Changes to an antibody Fv designed against an Abi family protein

The target was an Abi family protein from Lachnospiraceae, possibly a single domain of it.

Target sequence: MQTPKKFSSFSDQVFWISDEKGIKIKDREYAEEMLRQIGYFPLMGGYKHLFRISNTKKYKVGTSFEEIVSLYKFDAELRELFFKYLLQIERQMRSLMSYYFTEMYGTVSICSH

Starting Fv, numbered sequentially along each chain: VH: QVQLVQSGAEVKKPGSSVKVSCKASGGSFSLKSASWVRQAPGQGLEWMGWINRNLGETNYAQKFQGRVIITADESSNTAYMELNSLKSEDTAVYYCAKFLFVVDNRGRMSLVFAFGIWGQGTMVTVSS VL: DIVLTQTPLSLPVSLGDQASISCRSSQSLVDSNGDNALHWYLQKPGQSPKLLIYKASNRFSGVPDRFSGSGSGTDFTLKISRVEAEDLGVYFCSQGLDESSTTFGAGTKLELK

Folding the sequences together gives this model.
């Protein structure tokens, strides 16, 4: 059982990712900023199965930190889009139900128990 | 246990070059980062430079800028230090070493710019 | 350039004595994390240096508790409560504020009277 890693600084995280995890970092300043904005665990823990060699803790050759960030951002945008449309669908369903009750029974004759 | 094993002693003439190797074994630490430190006979320690290949970063002490080339070969788990245009004052023991990750008293991981692991050293003698 | 000045340069002792070695920095060694980036090494004859103390006061793995470090900012001290024969050699302080700035003190030789 592993506990989540905590780091003293974002620079320490960059050194850990590049040296210990063996992940390429093309832009160090960008990497520190993304670690600050998003966090180490969401980035390094959330997508590890997609970038690791099966049944190992080793990363696929050529894996870059920027690829992991890109996947995180894509995934976040997709979730936001789905939630937006689910809310829109829910509002439309509620409106249609209210319309049909009013159309068929008027506002006072709802026997919905 | 992580170990750093360096190449053997060398005798060189002034004006030539030397390339010292440092092979890592026995651990998961990166083949991709290392520092080099030298010590002239009877003298103190002198930091020469550092590499981290995954960051694409190489830093050299100003004294050695232009004469030293530090590289790392991922496939062989080996770092190299090449010193060009050798002079008699370059006679020294050359060490490879690696910075230390620790867990602080609050349970946080921290990189310490101190050397927890050293190679055995490589004597380079520059004489005519 | 950060200069580290060690005193004394030679420290004759008898076994069982307390020993104290000073390292003074030309600049503050407090890093961006608030830690003192001052470290101590022992080099025995014919051997590589070995880390004793990191960040002023933390003993490295396997270092006996008779070694202690103290100080902050610019003034630092290494103490050995009871010198043993295996403690003889040259002690170096070093600073490491970042990955590219390491410097060393000139060394203090701990030797028998």
């Amino acid at each position: 059982m592993q506990t989540p890693k905590k780091f003293s600084s974002f620079s320490d995280q960059v050194f850990w990712i590049s040296d210990e995890k063996g992940i390429k970092i093309k832009d160090r300043e960008y990497a520190e900023e993304m670690l600050r904005q998003i966090g180490y665990f969401p980035l390094m823990g959330g997508y590890k199965h997609l970038f690791r060699i099966s049944n190992t803790k080793k990363y696929k050759v050529g894996t870059s930190f920027e690829e992991i960030v890109s996947l995180y951002k894509f995934d976040a945008e997709l979730r936001e889009l789905f939630f937006k449309y689910l809310l829109q669908i829910e509002r439309q369903m509620r409106s249609l139900m209210s319309y049909y009750f009013t159309e068929m029974y008027g506002t006072v004759s709802i026997c919905s128990h | 246990q992580v170990q750093l094993v360096q190449s053997g002693a060398e005798v060189k003439k002034p004006g030539s070059s030397v390339k010292v190797s440092c092979k890592a074994s026995g651990g998961s630490f990166s083949l991709k980062s290392a520092s080099w430190v030298r010590q002239a006979p009877g003298q103190g320690l002198e930091w020469m430079g550092w590499i981290n290949r995954n960051l694409g970063e190489t830093n050299y002490a100003q004294k050695f800028q232009g004469r030293v080339i530090i590289t790392a070969d991922e496939s062989s788990n080996t770092a190299y230090m090449e010193l060009n245009s050798l002079k008699s004052e370059d006679t020294a023991v050359y060490y490879c070493a690696k910075f230390l990750f620790v867990v602080d008293n609050r349970g946080r991981m921290s990189l310490v710019f101190a050397f927890g692991i050293w190679g055995q050293g490589t004597m380079v003698t520059v004489s005519s | 350039d950060i200069v580290l000045t060690q005193t004394p340069l030679s420290l004759p002792v008898s076994l069982g004595d307390q020993a104290s070695i000073s390292c003074r920095s030309s600049q503050s060694l407090v890093d961006s994390n608030g830690d003192n980036a001052l470290h101590w090494y022992l080099q025995k004859p014919g051997q590589s240096p070995k880390l004793l103390i990191y960040k002023a006061s933390n003993r490295f793995s396997g270092v006996p508790d008779r070694f202690s470090g103290s100080g902050s900012g610019t003034d630092f001290t290494l103490k050995i409560s009871r010198v043993e024969a295996e403690d003889l050699g040259v002690y170096f302080c070093s600073q490491g504020l970042d990955e590219s700035s390491t410097t060393f003190g000139a060394g203090t030789k701990l030797e028998l009277k």

All structures were predicted, and every binding outcome was computed from them rather than measured.

The first variant combined heavy-chain Asn54Tyr, Phe101Tyr and Phe113Gly with light-chain Asn33Gly. It was predicted to bind far less tightly than the starting design. Heavy-chain Asn54 in CDR-H2 had hydrogen-bonded to the backbone of target Ser18 and lain against target residues Gly22 to Lys24, a fit that may leave little room for tyrosine. Both phenylalanines had contacted target Phe15, whereas light-chain Asn33 only grazed the target. The variant could not be placed reliably, so its new contacts were unknown.

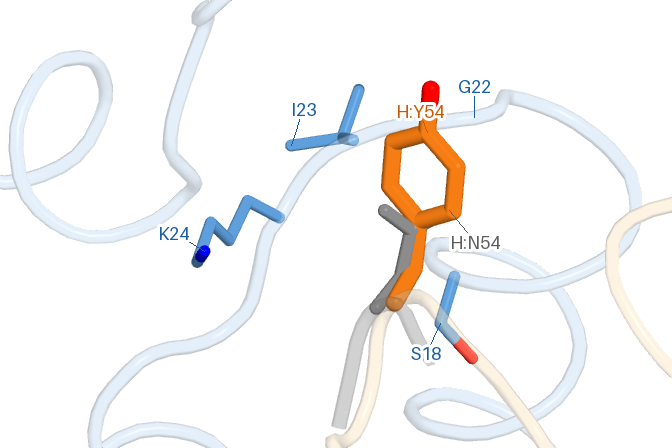
Heavy-chain Asn54Tyr near target Ser18, Gly22, Ile23 and Lys24, with the old side chain gray, the new one orange and target residues blue. The close-ups each come from a single predicted structure, whose polar contacts are dashed; the text counts only contacts that most of the models share.

Once heavy-chain Gly107Asp and Arg108Lys were made in CDR-H3, the binder was expected to grip the target more loosely than the starting design. Gly107 had made no lasting contact, but Arg108 had rested against target Lys6 and Phe7. Lysine keeps the charge but lacks arginine's flat guanidinium group, and replacing glycine restricts the backbone. Either could have mattered, as no dependable pose emerged.

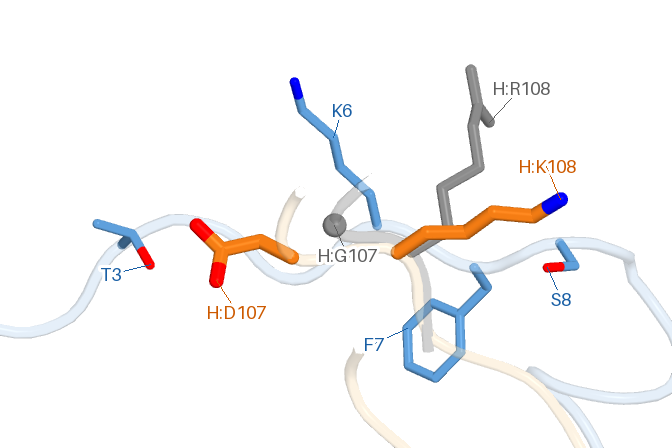
Heavy-chain Arg108Lys and Gly107Asp, overlaid on the earlier pose, with target Thr3, Lys6, Phe7 and Ser8.

With heavy-chain Ser33Met, Leu55Ile and Glu57Tyr and light-chain Glu99Tyr, the predicted interaction suffered greatly. Both glutamates had formed salt bridges with target Arg28, which neutral tyrosines cannot do. The variant also gave up the heavy-chain Ser33 hydroxyl that bonded to target Asp19, and reshaped the side chain lying against target Val14, Phe15, Ser18 and Ile25. Its position on the target was unresolved.

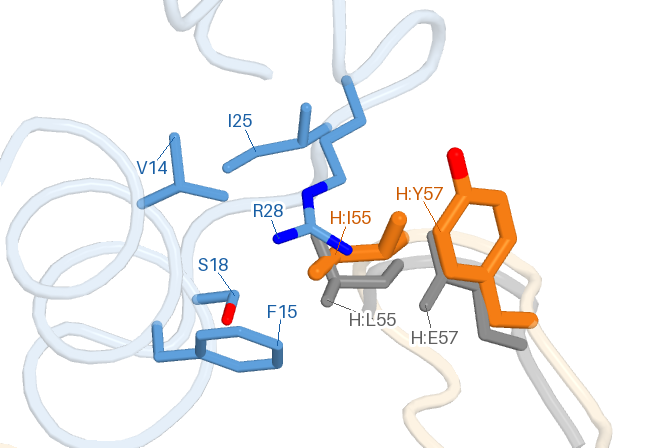
Heavy-chain Leu55Ile and Glu57Tyr with target Val14, Phe15, Ser18, Ile25 and Arg28.

The variant carrying heavy-chain Asn54Thr, Phe101Tyr, Arg108Ile and Ser110Val was predicted to bind less tightly than the starting design. Threonine may be too short to reproduce the bond from Asn54 to the target backbone. Tyrosine added a hydroxyl to a ring that had met target Phe15, Trp16 and Glu20, and isoleucine shortened the side chain beside target Lys6 and Phe7. Ser110 had been peripheral. Without a reliable pose, these explanations remained tentative.

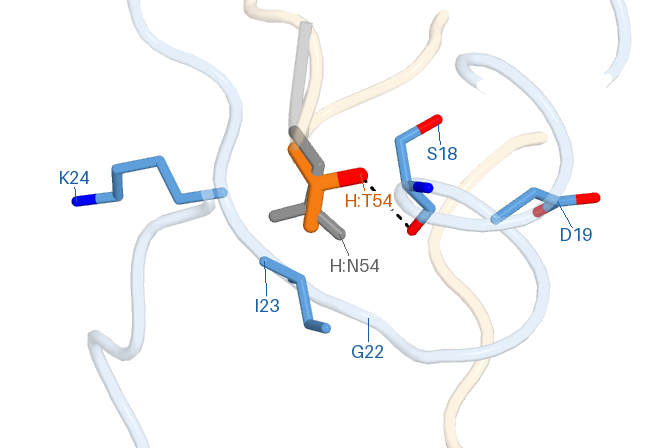
Heavy-chain Asn54Thr with target Ser18, Asp19, Gly22, Ile23 and Lys24.

After heavy-chain Ser33Thr, Leu55Thr, Ser110Ala and Leu111Asp, the modelled grip was much looser than that of the starting design, and the binding position was uncertain. Both leucines had lain against target Phe15, and their replacements were smaller and polar. Leu111 had also bonded through its backbone to target Asp12, so an aspartate there plausibly brought like charges together.

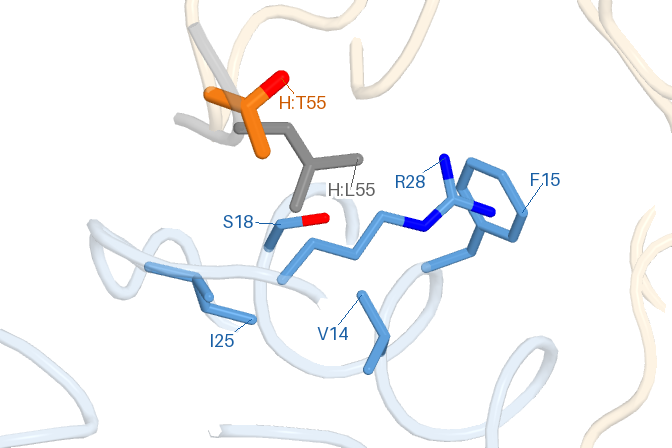
Heavy-chain Leu55Thr, overlaid on the earlier pose, with target Val14, Phe15, Ser18, Ile25 and Arg28.

Under heavy-chain Phe29Ser, Glu57Asp and Ser110Gly with light-chain Asn33Leu, the computed interaction weakened sharply, leaving no trustworthy pose. The shorter aspartate may not have reached target Arg28 as Glu57 had. Heavy-chain Phe29 had no consistent target contact, although a ring at this position often supports CDR-H1 from within. The other two positions had only brushed the region around target Ser8 and Asp12.

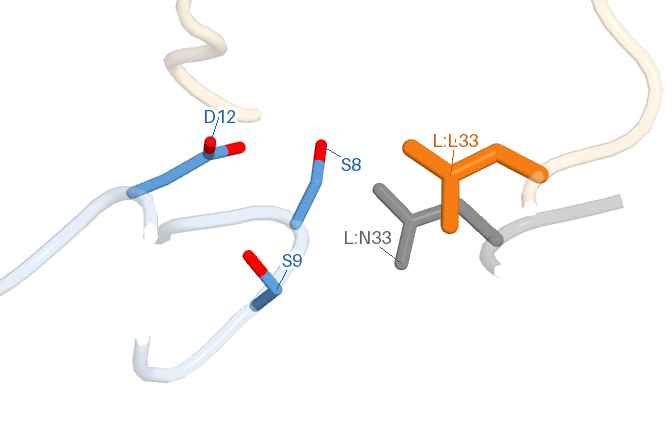
Light-chain Asn33Leu with target Ser8, Ser9 and Asp12.

The heavy-chain Phe29Arg, Asn52Thr, Asn54Glu and Met109Asp variant was predicted to bind far less tightly than the starting design. Both asparagines had hydrogen-bonded to target Ser18. Met109 had nestled against target Lys5, Phe7 and Trp16 while its backbone paired with that of target Lys6 and Ser8. A short, charged aspartate seems poorly suited to those aromatic neighbors, but the variant did not settle into a pose that could confirm this.

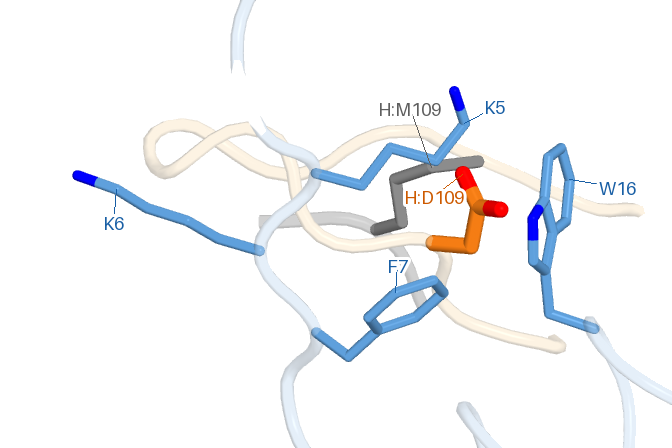
Heavy-chain Met109Asp, overlaid on the earlier pose, with target Lys5, Lys6, Phe7 and Trp16.

Once heavy-chain Leu55Ile and Lys98Arg were made, the binder was expected to hold the target more loosely than the starting design. Both changes were conservative, yet the pose became uncertain. Branching next to the backbone may have spoiled the fit of residue 55 against target Val14, Phe15 and Ile25, or the bulkier arginine may have disturbed the salt bridge from Lys98 to target Asp19.

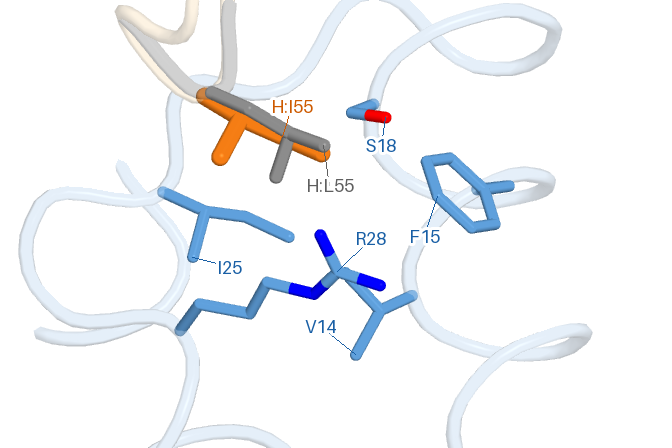
Heavy-chain Leu55Ile with target Val14, Phe15, Ser18, Ile25 and Arg28.

With heavy-chain Phe29Trp, Lys32Arg, Ala34Val and Leu55Tyr, the predicted interaction benefited, and this variant became the best design so far. Lys32 in CDR-H1 had only skimmed target Gly22, whereas Arg32 lay against target Asp19 and Gly22 and hydrogen-bonded to the backbone of target Asp19 and Glu20. Tyr55 kept the leucine's contacts, reached target Arg28 and bonded to the backbone of target Phe15. Trp29 and Val34 made no lasting target contact. Elsewhere, heavy-chain Phe101 exchanged target Glu20 for Phe7 and Asp12, while heavy-chain Phe113 and light-chain Glu99 lost touch with target Phe15. The broader contacts at positions 32 and 55 may have helped, but neither was tested alone.

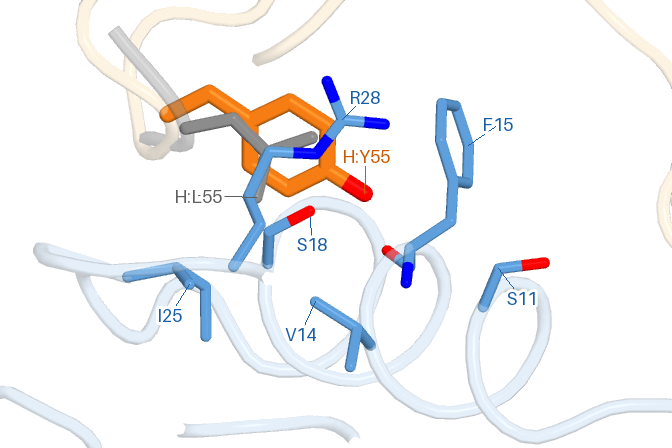
Heavy-chain Leu55Tyr with target Ser11, Val14, Phe15, Ser18, Ile25 and Arg28.

The variant adding heavy-chain Arg32Tyr and Val103Leu was predicted to bind more tightly than the best design so far, and replaced it. Tyr32 still covered target Asp19 and Gly22 but lacked the arginine's hydrogen bonds, suggesting that surface contact could suffice there. Position 103 had no persistent target contact before or after, although heavy-chain Ser110 in the same loop gained a hydrogen bond to target Ser8.

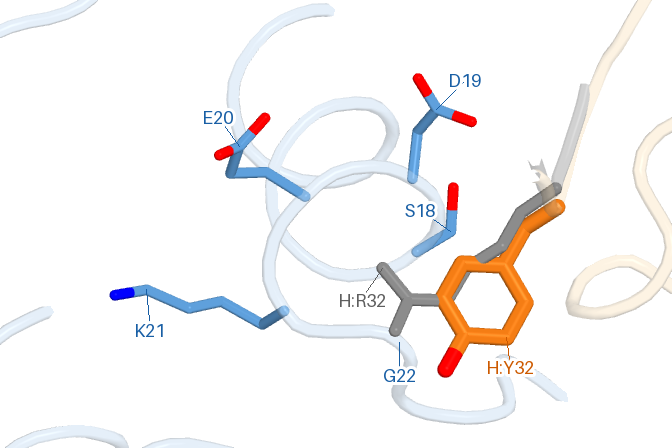
Heavy-chain Arg32Tyr with target Ser18, Asp19, Glu20, Lys21 and Gly22.

After heavy-chain Ser28Val and Gly107Arg, the modelled grip was much looser than that of the best design so far. Ser28 had grazed target Lys58, and neither new side chain engaged the target steadily. Heavy-chain Arg53 came close to the like-charged target Lys24, and heavy-chain Leu111 lost its packing against target Asp12. These small shifts did not readily explain so large a decline.

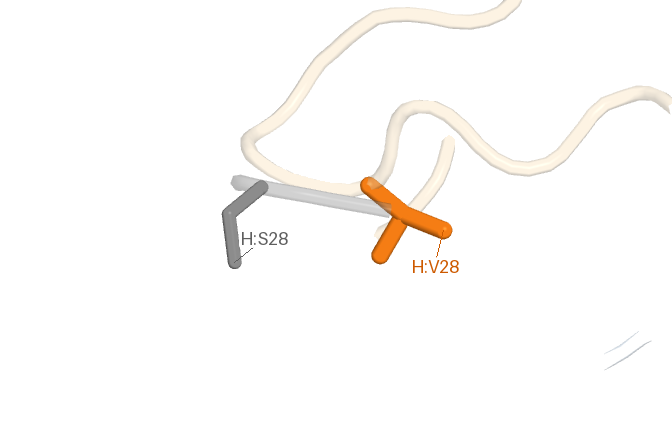
Heavy-chain Ser28Val, with no target residue near enough to be drawn.

With heavy-chain Asn54Gly and Leu111Glu, the computed interaction suffered heavily relative to the best design so far, and no credible pose was found. Glycine removed the side chain that had bonded to target Ser18 and fitted along target Gly22 to Lys24. Glutamate, like the earlier aspartate, put a negative charge where leucine had met target Asp12 and Phe15, which probably suited neither neighbor.

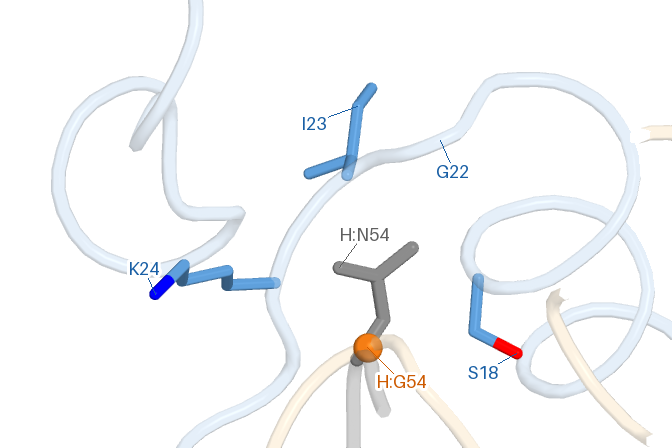
Heavy-chain Asn54Gly, overlaid on the earlier pose, with target Ser18, Gly22, Ile23 and Lys24.

The heavy-chain Trp29Phe and Ser33Ala variant was predicted to bind far less tightly than the best design so far. Ala33 retained a backbone hydrogen bond to target Asp19 and touched target Phe15, but lost the bond made by the serine hydroxyl. Neither ring at position 29 made steady target contact, so any effect there was presumably indirect, perhaps through the shape of CDR-H1. The two changes could not be separated.

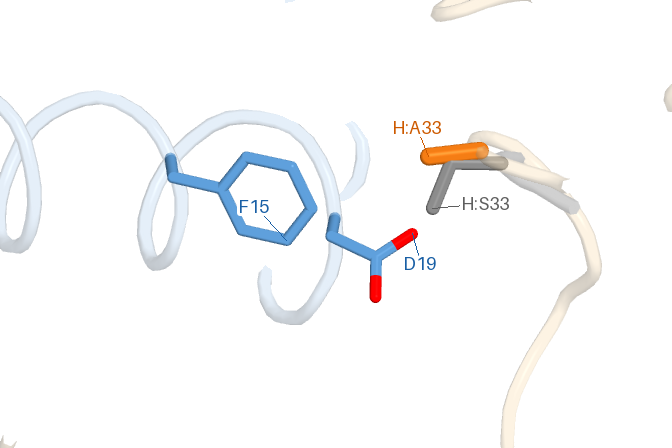
Heavy-chain Ser33Ala with target Phe15 and Asp19.

Once heavy-chain Ser33Ala, Tyr55Leu, Gly107Arg and Leu111Ile had been set out as a group, each could be judged only in combination, and the same held for every variant above.

Once heavy-chain Asn52Arg, Glu57Trp and Asp104Val were made along with light-chain Glu99Tyr, the binder was expected to grip far more loosely than the best design so far. Both salt-bridge partners of target Arg28 were again removed, and a long arginine replaced the compact asparagine bonded to target Ser18. Asp104 had by then only brushed target Ser8. The lost charge pairing was a plausible cause, though the pose was too uncertain to tell.

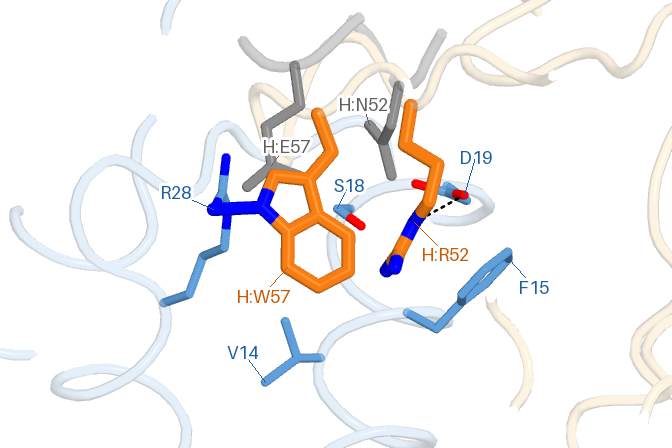
Heavy-chain Asn52Arg and Glu57Trp with target Val14, Phe15, Ser18, Asp19 and Arg28.

With heavy-chain Ser33Ala, Tyr55Leu, Gly107Arg and Leu111Ile, the predicted interaction improved on the best design so far, and all four changes were kept. Ala33 rested against target Asp19 without hydrogen bonds, and Arg107 just reached target Lys6. Leu55 gave up the tyrosine's extra contacts but still met target Val14, Phe15, Ser18 and Ile25. Ile111 kept the backbone bond to target Asp12 and the contact with target Phe15. Heavy-chain Phe113 and light-chain Glu99 returned to target Phe15, and heavy-chain Met109 reached target Pro4, while heavy-chain Phe101 left target Phe7 and Asp12. Renewed packing around target Phe15 may have contributed. Ser33Ala and Gly107Arg had each appeared in a much weaker variant, so either their partners had caused those losses or their effects depended on context.

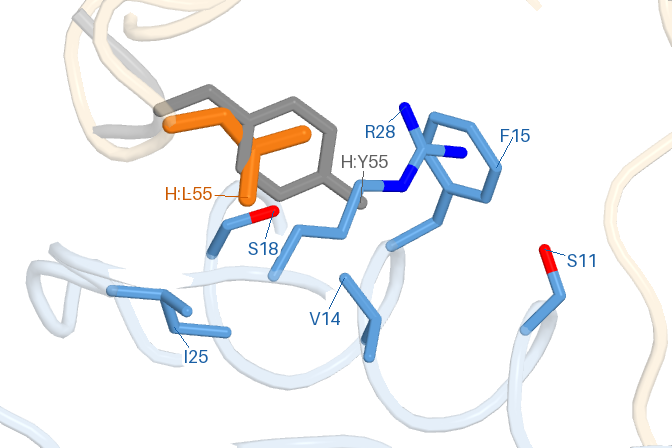
Heavy-chain Tyr55Leu with target Ser11, Val14, Phe15, Ser18, Ile25 and Arg28.

This last variant was the best overall, with predicted binding far stronger than at the start and an interface modelled with moderate confidence. It carried heavy-chain Phe29Trp, Lys32Tyr, Ser33Ala, Ala34Val, Val103Leu, Gly107Arg and Leu111Ile.

Final sequence: VH: QVQLVQSGAEVKKPGSSVKVSCKASGGSWSLYAVSWVRQAPGQGLEWMGWINRNLGETNYAQKFQGRVIITADESSNTAYMELNSLKSEDTAVYYCAKFLFVLDNRRRMSIVFAFGIWGQGTMVTVSS VL: DIVLTQTPLSLPVSLGDQASISCRSSQSLVDSNGDNALHWYLQKPGQSPKLLIYKASNRFSGVPDRFSGSGSGTDFTLKISRVEAEDLGVYFCSQGLDESSTTFGAGTKLELK

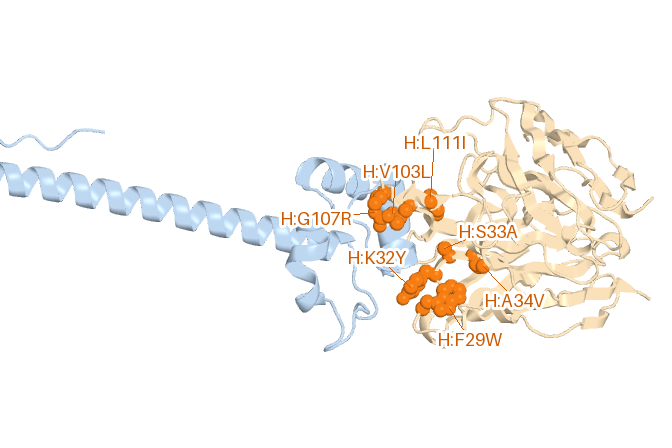
The final complex, with the target pale blue, the binder pale orange and side chains differing from the start as orange spheres.

Overall, the predictions favored surrounding target Phe15 with nonpolar side chains: heavy-chain Trp50, Phe101 and Phe113, leucine or tyrosine at 55, and isoleucine or leucine at 111. They favored heavy-chain Met109 against target Phe7 and Trp16, with Arg108 alongside, and heavy-chain Asn52 and Asn54 bonding to target Ser18. The preferred charge pairs joined heavy-chain Lys98 to target Asp19, and heavy-chain Glu57 and light-chain Glu99 to target Arg28. In CDR-H1, the strongest designs had Tyr32 over target Asp19 and Gly22, a small residue at 33 and tryptophan at 29. Although no change was tested alone, the predictions argued against acidic residues at heavy-chain 109 or 111, isoleucine or threonine at 55, replacing Asn54, and removing the glutamates facing target Arg28.